The target is the sensor of an ECF-type sigma factor from Bacteroidales, or possibly one domain of it.

Target sequence: MKKLFSIMILLTCFCTYMHAQKNKLSKEEFRARQEAFITENARLTPQEAKEFFPLYFELQDKKSKYNREAWQEIRKGKQPNVSEEEYNRIVEDVIQTRITIDQLDLEYVRKYKKFLSSKKIYDIQRAEMKFHRHLLRPEREKKSKK

Starting minibinder sequence: QSEALDYLEYKFEEMEEYLEEMGISERSVRKFRRTYERLRKMVEEQEGASEETMWFLVEEAIDILGEAMLEALLADQ

The predicted pose of the binder on its target:
Amino acid sequence: MKKLFSIMILLTCFCTYMHAQKNKLSKEEFRARQEAFITENARLTPQEAKEFFPLYFELQDKKSKYNREAWQEIRKGKQPNVSEEEYNRIVEDVIQTRITIDQLDLEYVRKYKKFLSSKKIYDIQRAEMKFHRHLLRPEREKKSKK
Amino acid sequence: QSEALDYLEYKFEEMEEYLEEMGISERSVRKFRRTYERLRKMVEEQEGASEETMWFLVEEAIDILGEAMLEALLADQ
């Protein structure tokens, strides 16, 4: 009785732990799936992928930093007793952050052009949108598709 | 629970309010809300992830949500 109960507890804990690890979609796993999908759908060569994805993920990290800054500014405006001068700064800084992010997108497109045609960059952008739609599909539909 | 999940909810509420102000049908707003719920669940399944990973996933979810909002604006007028 005690041995069976103890074994069942250990098996349950192990299964819960393994399930959590399997279901964890880390930043690295998400990026690996995104890389594979874009490579296939934009028909990137191994050399193109090797040069493209480090820049692509570097851009994502930079945009994340600016989005966090914008969020912190928005939160400041939700506090009590915010001055008119502070509101003025917050309103402009959030918009400036959006401009900065769009400028980063353009800057990186220019970096990609050093080794990719504009047609290939367009195909990558289409593959990105396809990837997002693929993520939203119910799992059953994904399996039934041929 | 995390600040990144709070940000995701904030962006969703902002987008939902915008869709309602534009007169988008209740059916399309409900479809948009279901998309948000699916994305939120996917992010929540990453419990135990670092703050950096959670923020990254939320930002990807917001991008997808923005595409869903555009679909609602275009498809169902």

All the structures and binding outcomes here come from computational prediction, and none has been measured.

The first mutant puts tyrosine in place of Gln46, in the binder's second helix, and asparagine in place of Asp63, in its third. Gln46 only grazes the target's Asn23 and Ser26, and Asp63 grazes its His132. Predicted binding is reduced. The complex cannot be modelled reliably, and such faint starting contacts do not reveal which mutation is responsible.

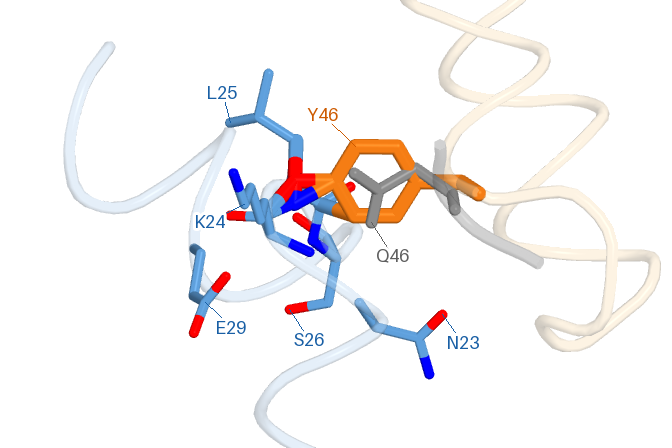
Tyrosine in place of Gln46 near the target's Asn23, Leu25 and Ser26, with the old side chain gray, the new one orange and target residues blue. Only one of the repeated predictions is pictured each time, with dashes for its possible hydrogen bonds; the description keeps to bonds found in a majority of the models.

Next come lysine in place of Glu45, which has no lasting contact with the target, and arginine in place of Glu67, a third-helix residue that lies against the target's His132 and hydrogen-bonds to it. The pair reduces predicted binding, again leaving no dependable pose. Arginine may be a poor partner for a histidine with Arg133 beside it, though the two charge reversals are not separated here.

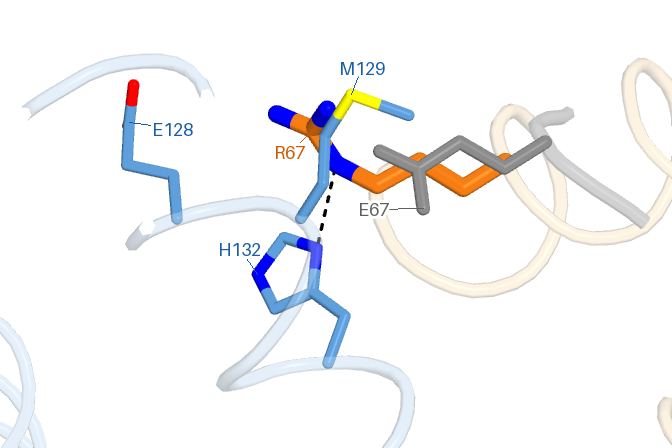
Arginine in place of Glu67, with the target's Glu128, Met129 and His132.

One turn along the third helix, the binder takes leucine in place of Glu71, which forms a salt bridge with the target's Arg133. Predicted binding is reduced, and the binder's placement becomes uncertain. Leucine cannot pair with a charge, so the starting design may depend on that bridge.

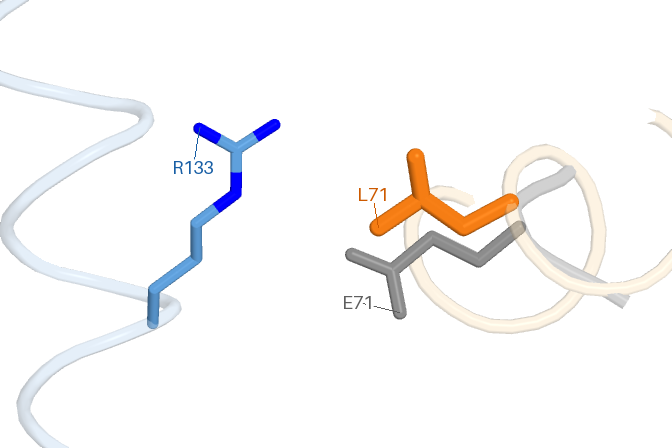
Leucine in place of Glu71 near the target's Arg133, with the mutant superimposed on the earlier design's pose.

Another mutant combines phenylalanine in place of Tyr10 with leucine in place of Asp63. From the first helix, Tyr10 rests on the target's Trp71, Ile74 and Lys78, while Asp63 just reaches its His132. Predicted binding is essentially unchanged, so neither mutation is kept. Phe10 retains Trp71 and Ile74 but lets go of Lys78, and Leu63 settles against His132. The ring at position 10 seems to matter more than its hydroxyl.

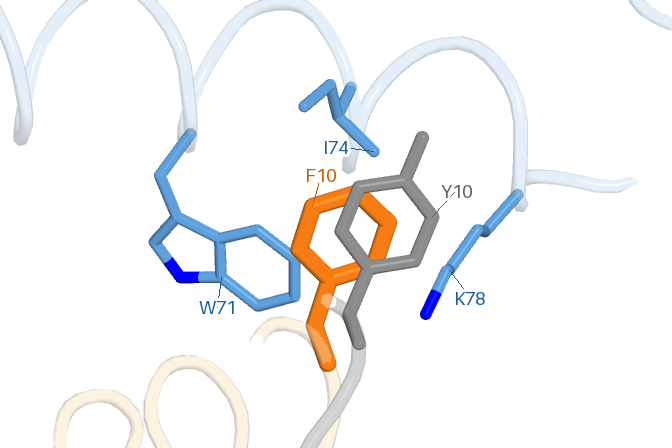
Phenylalanine in place of Tyr10, with the target's Trp71, Ile74 and Lys78.

The binder now gets leucine in place of Glu67, the hydrogen-bonding partner of the target's His132. This single mutation reduces predicted binding and yields no trustworthy pose. Leucine offers bulk but no polar group, which suggests that the hydrogen bond is the useful part of the contact.

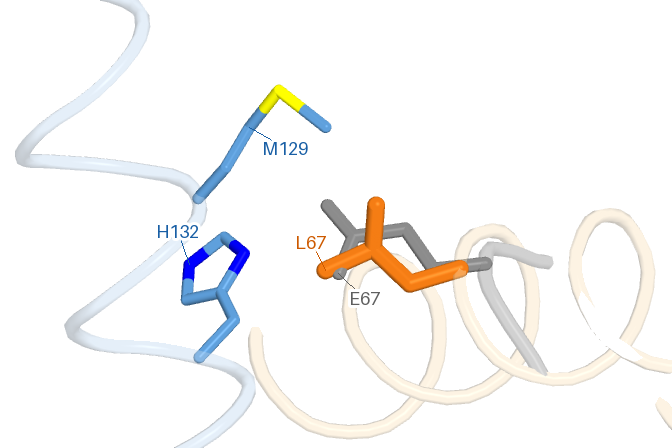
Leucine in place of Glu67, beside the target's Met129 and His132.

Leucine in place of Glu67 then appears together with leucine in place of Thr53 and glutamine in place of Ile64, all in the third helix. Thr53 brushes the target's Lys27, and Ile64 sits against its His132 and Leu136. Predicted binding is reduced, with no reliable model of the complex. A polar glutamine may suit Leu136 poorly, but Leu67 alone already causes a loss, so little can be said of the other two.

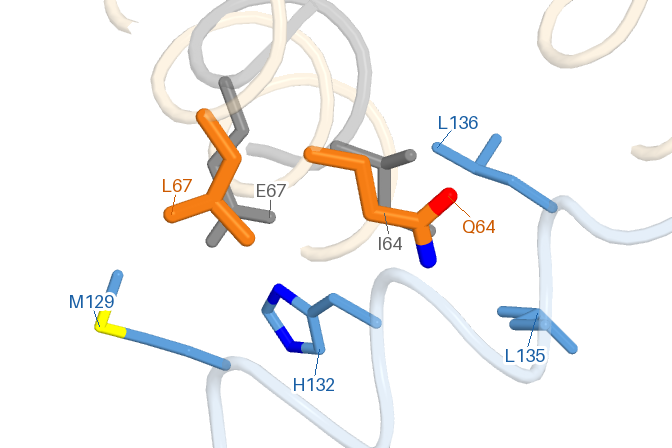
Glutamine in place of Ile64 and leucine in place of Glu67, with the target's Met129, His132, Leu135 and Leu136.

The following mutant has methionine in place of Gln1, at the binder's free N-terminus, and serine in place of Glu67, opposite the target's His132. Predicted binding stays about level, and the starting design stands. Met1 finds no regular partner, while Ser67 preserves both the packing and the hydrogen bond with His132. Position 67 therefore appears to need a suitable hydrogen-bonding group more than a negative charge.

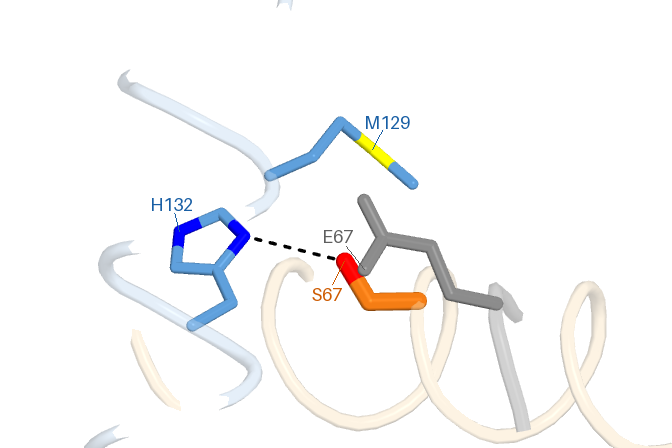
Serine in place of Glu67, next to the target's Met129 and His132.

Midway along the third helix comes serine in place of Glu59, whose side chain presses against the target's Ser64 and Asn67. Predicted binding is greatly improved, and this becomes the best design so far. Ser59 still touches Ser64 and now hydrogen-bonds to Asn67. New contacts also appear elsewhere: the binder's Asp6 meets the target's Trp71, its Tyr7 meets Ile74, and its Met42 meets Leu135. The likely explanation is that glutamate is too large for this spot and has no charged partner there, whereas a small hydroxyl satisfies the asparagine and lets the surfaces close together.

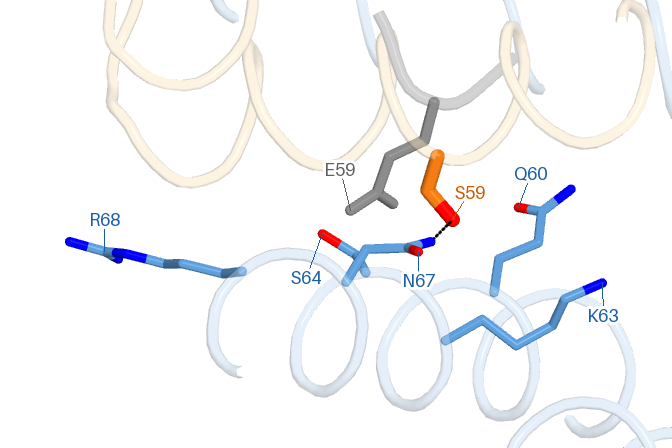
Serine in place of Glu59, among the target's Gln60, Lys63, Ser64, Asn67 and Arg68.

With Ser59 carried forward, leucine in place of Glu71 is tried again, at the salt bridge to the target's Arg133. This time predicted binding is about unchanged, and Glu71 stays. Leu71 makes no consistent contact, so the bridge is lost without replacement. Presumably the better-seated interface can spare an interaction that the starting design needed.

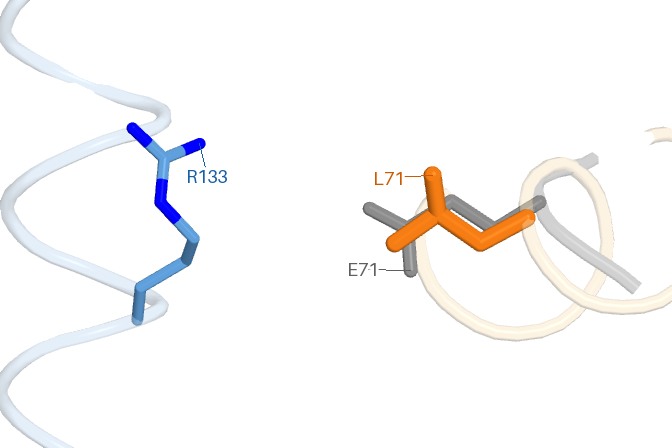
Leucine in place of Glu71, opposite the target's Arg133.

The next mutant carries tyrosine in place of Glu47, leucine in place of Glu60 and threonine in place of Asp63. Glu47, in a loop, has no regular partner. Glu60 lies against the target's Phe30 and Gln60, hydrogen-bonding to the latter, and Asp63 in this design forms a salt bridge with the target's Lys63. Predicted binding hardly moves, and the mutations are dropped. Tyr47 makes a backbone hydrogen bond with the target's Lys24, Leu60 contacts Phe30 and His132, and Thr63 only skims His132. The binder's Ser59 gains a hydrogen bond to the target's Ser64, while its Met42 leaves Leu135. Gains and losses may simply cancel.

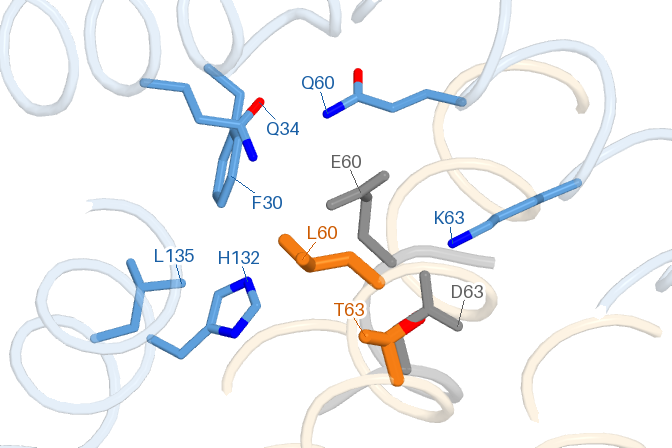
Leucine in place of Glu60 and threonine in place of Asp63, with the target's Phe30, Gln60, Lys63 and His132.

Then come isoleucine in place of Tyr7 and tryptophan in place of Glu71. Tyr7, in the first helix, spans the target's Asn67, Trp71 and Ile74, and Glu71 pairs with its Arg133. Predicted binding is sharply reduced. Ile7 reaches only the target's Trp71, and the binder's new tryptophan scarcely meets Met129 and Arg133. Since this design tolerates losing the bridge, suspicion falls on the missing tyrosine ring, though a bulky residue at 71 could carry its own cost.

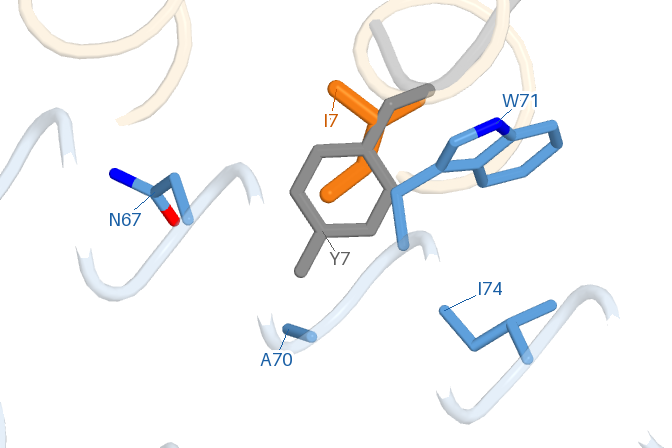
Isoleucine in place of Tyr7, with the target's Asn67, Ala70, Trp71 and Ile74.

Lysine in place of Glu45 is now paired with isoleucine in place of Asp63. Glu45 grazes the target's Asn23, and Asp63 holds the salt bridge to its Lys63. The result is no appreciable change in predicted binding, and neither is retained. Lys45 has no lasting contact, Ile63 only brushes the target's Lys63 and His132, and the binder's Glu60 stops packing against the target's Gln60. This bridge too looks dispensable. The tolerance of Lys45 also hints that Arg67 caused the earlier loss, although the background differs.

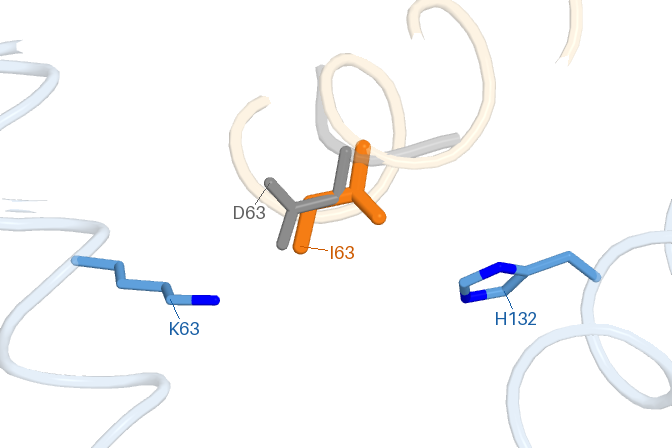
Isoleucine in place of Asp63, near the target's Lys63 and His132.

Another mutant puts aspartate in place of each of Glu3, Tyr7 and Thr53. Glu3 touches the target's Trp71 and forms a salt bridge with its Arg75, Tyr7 covers Asn67, Trp71 and Ile74, and Thr53 lightly meets Lys27. Together they reduce predicted binding. Asp3 keeps the bridge and adds a backbone hydrogen bond with Trp71, and Asp53 remains marginal, but Asp7 holds on to Trp71 alone. Farther away, the binder's Thr35 and Ile64 both lose the target's Leu136. A short, charged residue is probably a poor cover for the hydrophobic patch under Tyr7, although that mutation is not isolated.

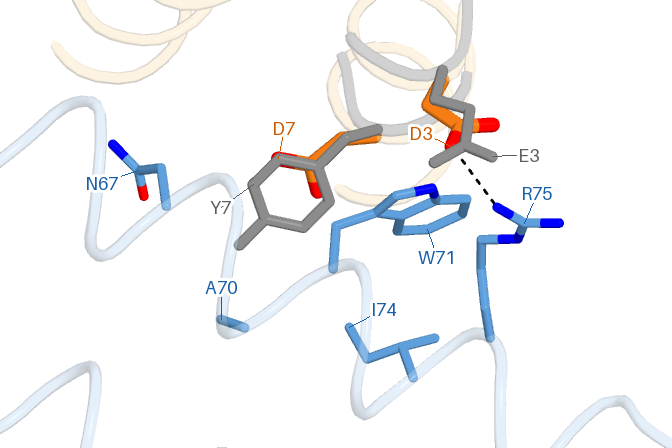
Aspartate in place of both Glu3 and Tyr7, with the target's Asn67, Trp71, Ile74 and Arg75.

The third helix next receives valine in place of both Glu52 and Ser59. Glu52 forms a salt bridge with the target's Lys27 while lying near its like-charged Asp61, and Ser59 touches its Ser64 and hydrogen-bonds to Asn67. Predicted binding is reduced. Val52 barely reaches Lys27, and Val59 fits against Ser64 and Asn67 without the hydrogen bond. The binder's Tyr7 now bonds to Asn67 and leaves Ile74, and its Glu60 no longer packs against the target's Gln60. This fits a preference for a small polar residue at 59, though the lost bridge may contribute.

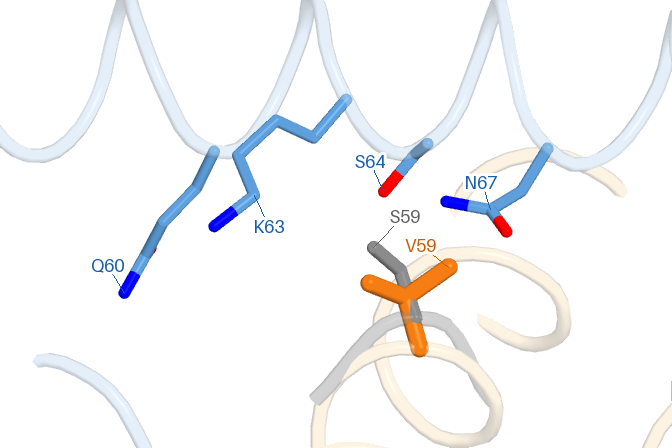
Valine in place of Ser59, with the target's Gln60, Lys63, Ser64 and Asn67.

The next pair is arginine in place of Lys11, a first-helix residue close to the target's similarly charged Arg98, and glutamate in place of Lys31, a second-helix residue with no regular target contact. Predicted binding is improved, and both mutations join Ser59 in the best design so far. Arg11 now packs against Arg98 despite the shared charge, while Glu31 stays clear of the target. Flat guanidinium groups can stack, which might explain the gain, but a more negative binder may also suit this basic surface.

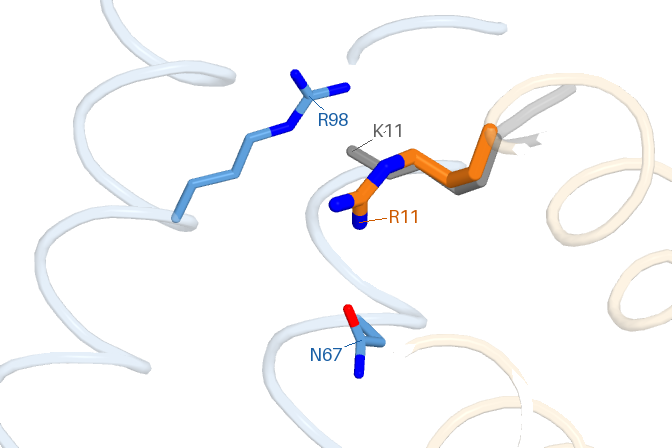
Arginine in place of Lys11, with the target's Asn67 and Arg98.

On that background come aspartate in place of Glu52, which pairs with the target's Lys27, and leucine in place of Glu67, which hydrogen-bonds to its His132. Here predicted binding is reduced. Asp52 switches its salt bridge to the target's Arg68, and Leu67 abandons His132 to lie against Arg133. The binder's Trp55 and Phe56 also lose backbone hydrogen bonds with the target's Ser64. Every mutant with Leu67 has done worse, making it the likelier cause.

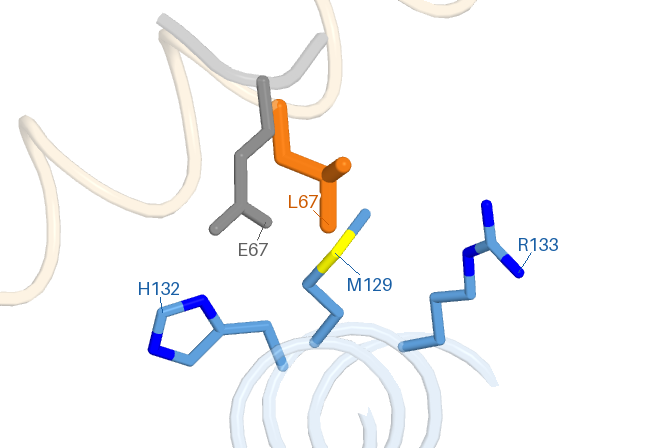
Leucine in place of Glu67, with the target's Met129, His132 and Arg133.

A further mutant has aspartate in place of Thr35, tryptophan in place of Leu57 and glutamate in place of Leu74. Thr35, in the second helix, touches the target's Leu136. In the third helix, Leu57 rests on the target's Phe30 and Leu74 has no steady partner. Predicted binding is improved, and all three are kept. Asp35 holds Leu136 and adds a salt bridge to Arg137, Trp57 spreads across Ser26, Lys27 and Phe30, and Glu74 remains out of contact. The binder's Glu52 loses its bridge to Lys27 but escapes the repulsion from Asp61, and its Trp55 loses the backbone bond with the target's Ser64. The new charge pair and the broader ring are both plausible contributors, but their shares are unknown.

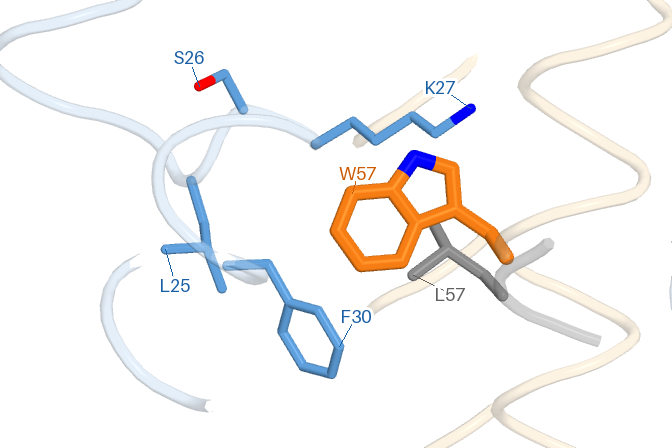
Tryptophan in place of Leu57, with the target's Leu25, Ser26, Lys27 and Phe30.

This is the best design overall, carrying Arg11, Glu31, Asp35, Trp57, Ser59 and Glu74. Its interface is modelled with confidence, and its predicted binding is greatly improved over the start.

Final sequence: QSEALDYLEYRFEEMEEYLEEMGISERSVREFRRDYERLRKMVEEQEGASEETMWFWVSEAIDILGEAMLEALEADQ

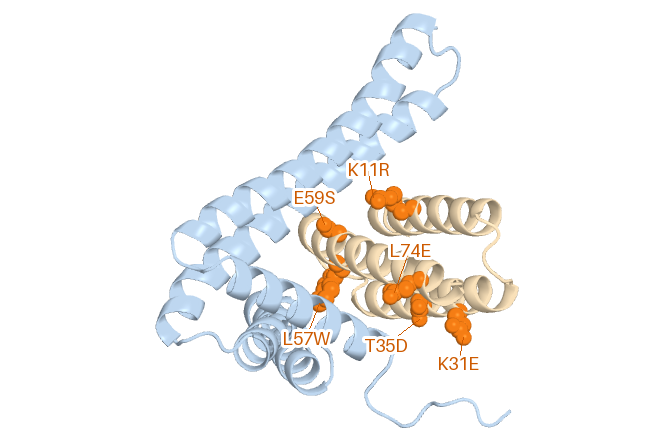
The whole final complex, with the target pale blue, the binder pale orange and the side chains that differ from the start as orange spheres.

For this target, the predictions most clearly favor a small hydrogen-bonding residue at binder position 59, facing the target's Ser64 and Asn67. Around it they favor aromatic cover: the binder's Tyr7 and a ring at 10 over the target's Trp71 and Ile74, its Trp55 against Arg68 and Trp71, and its Phe56 and Trp57 around Lys27 and Phe30. The binder's Leu39, Met42 and Ile64 supply hydrophobic contact with the target's Leu135 and Leu136, although these, like Trp55 and Phe56, are never varied alone. Position 67 appears to need a partner for the target's His132, with glutamate or serine serving.

At the edges, the best model sets the binder's acidic residues at 3, 14, 35 and 51 against the target's Arg75, Arg98, Arg137 and Arg68 respectively, with the binder's Arg11 also lying along Arg98. The salt bridges from binder positions 63 and 71 look optional once Ser59 is present. The predictions argue against glutamate at 59 and leucine at 67 and, less firmly because other mutations accompany them, against valine at 59, arginine at 67 and giving up the ring at 7.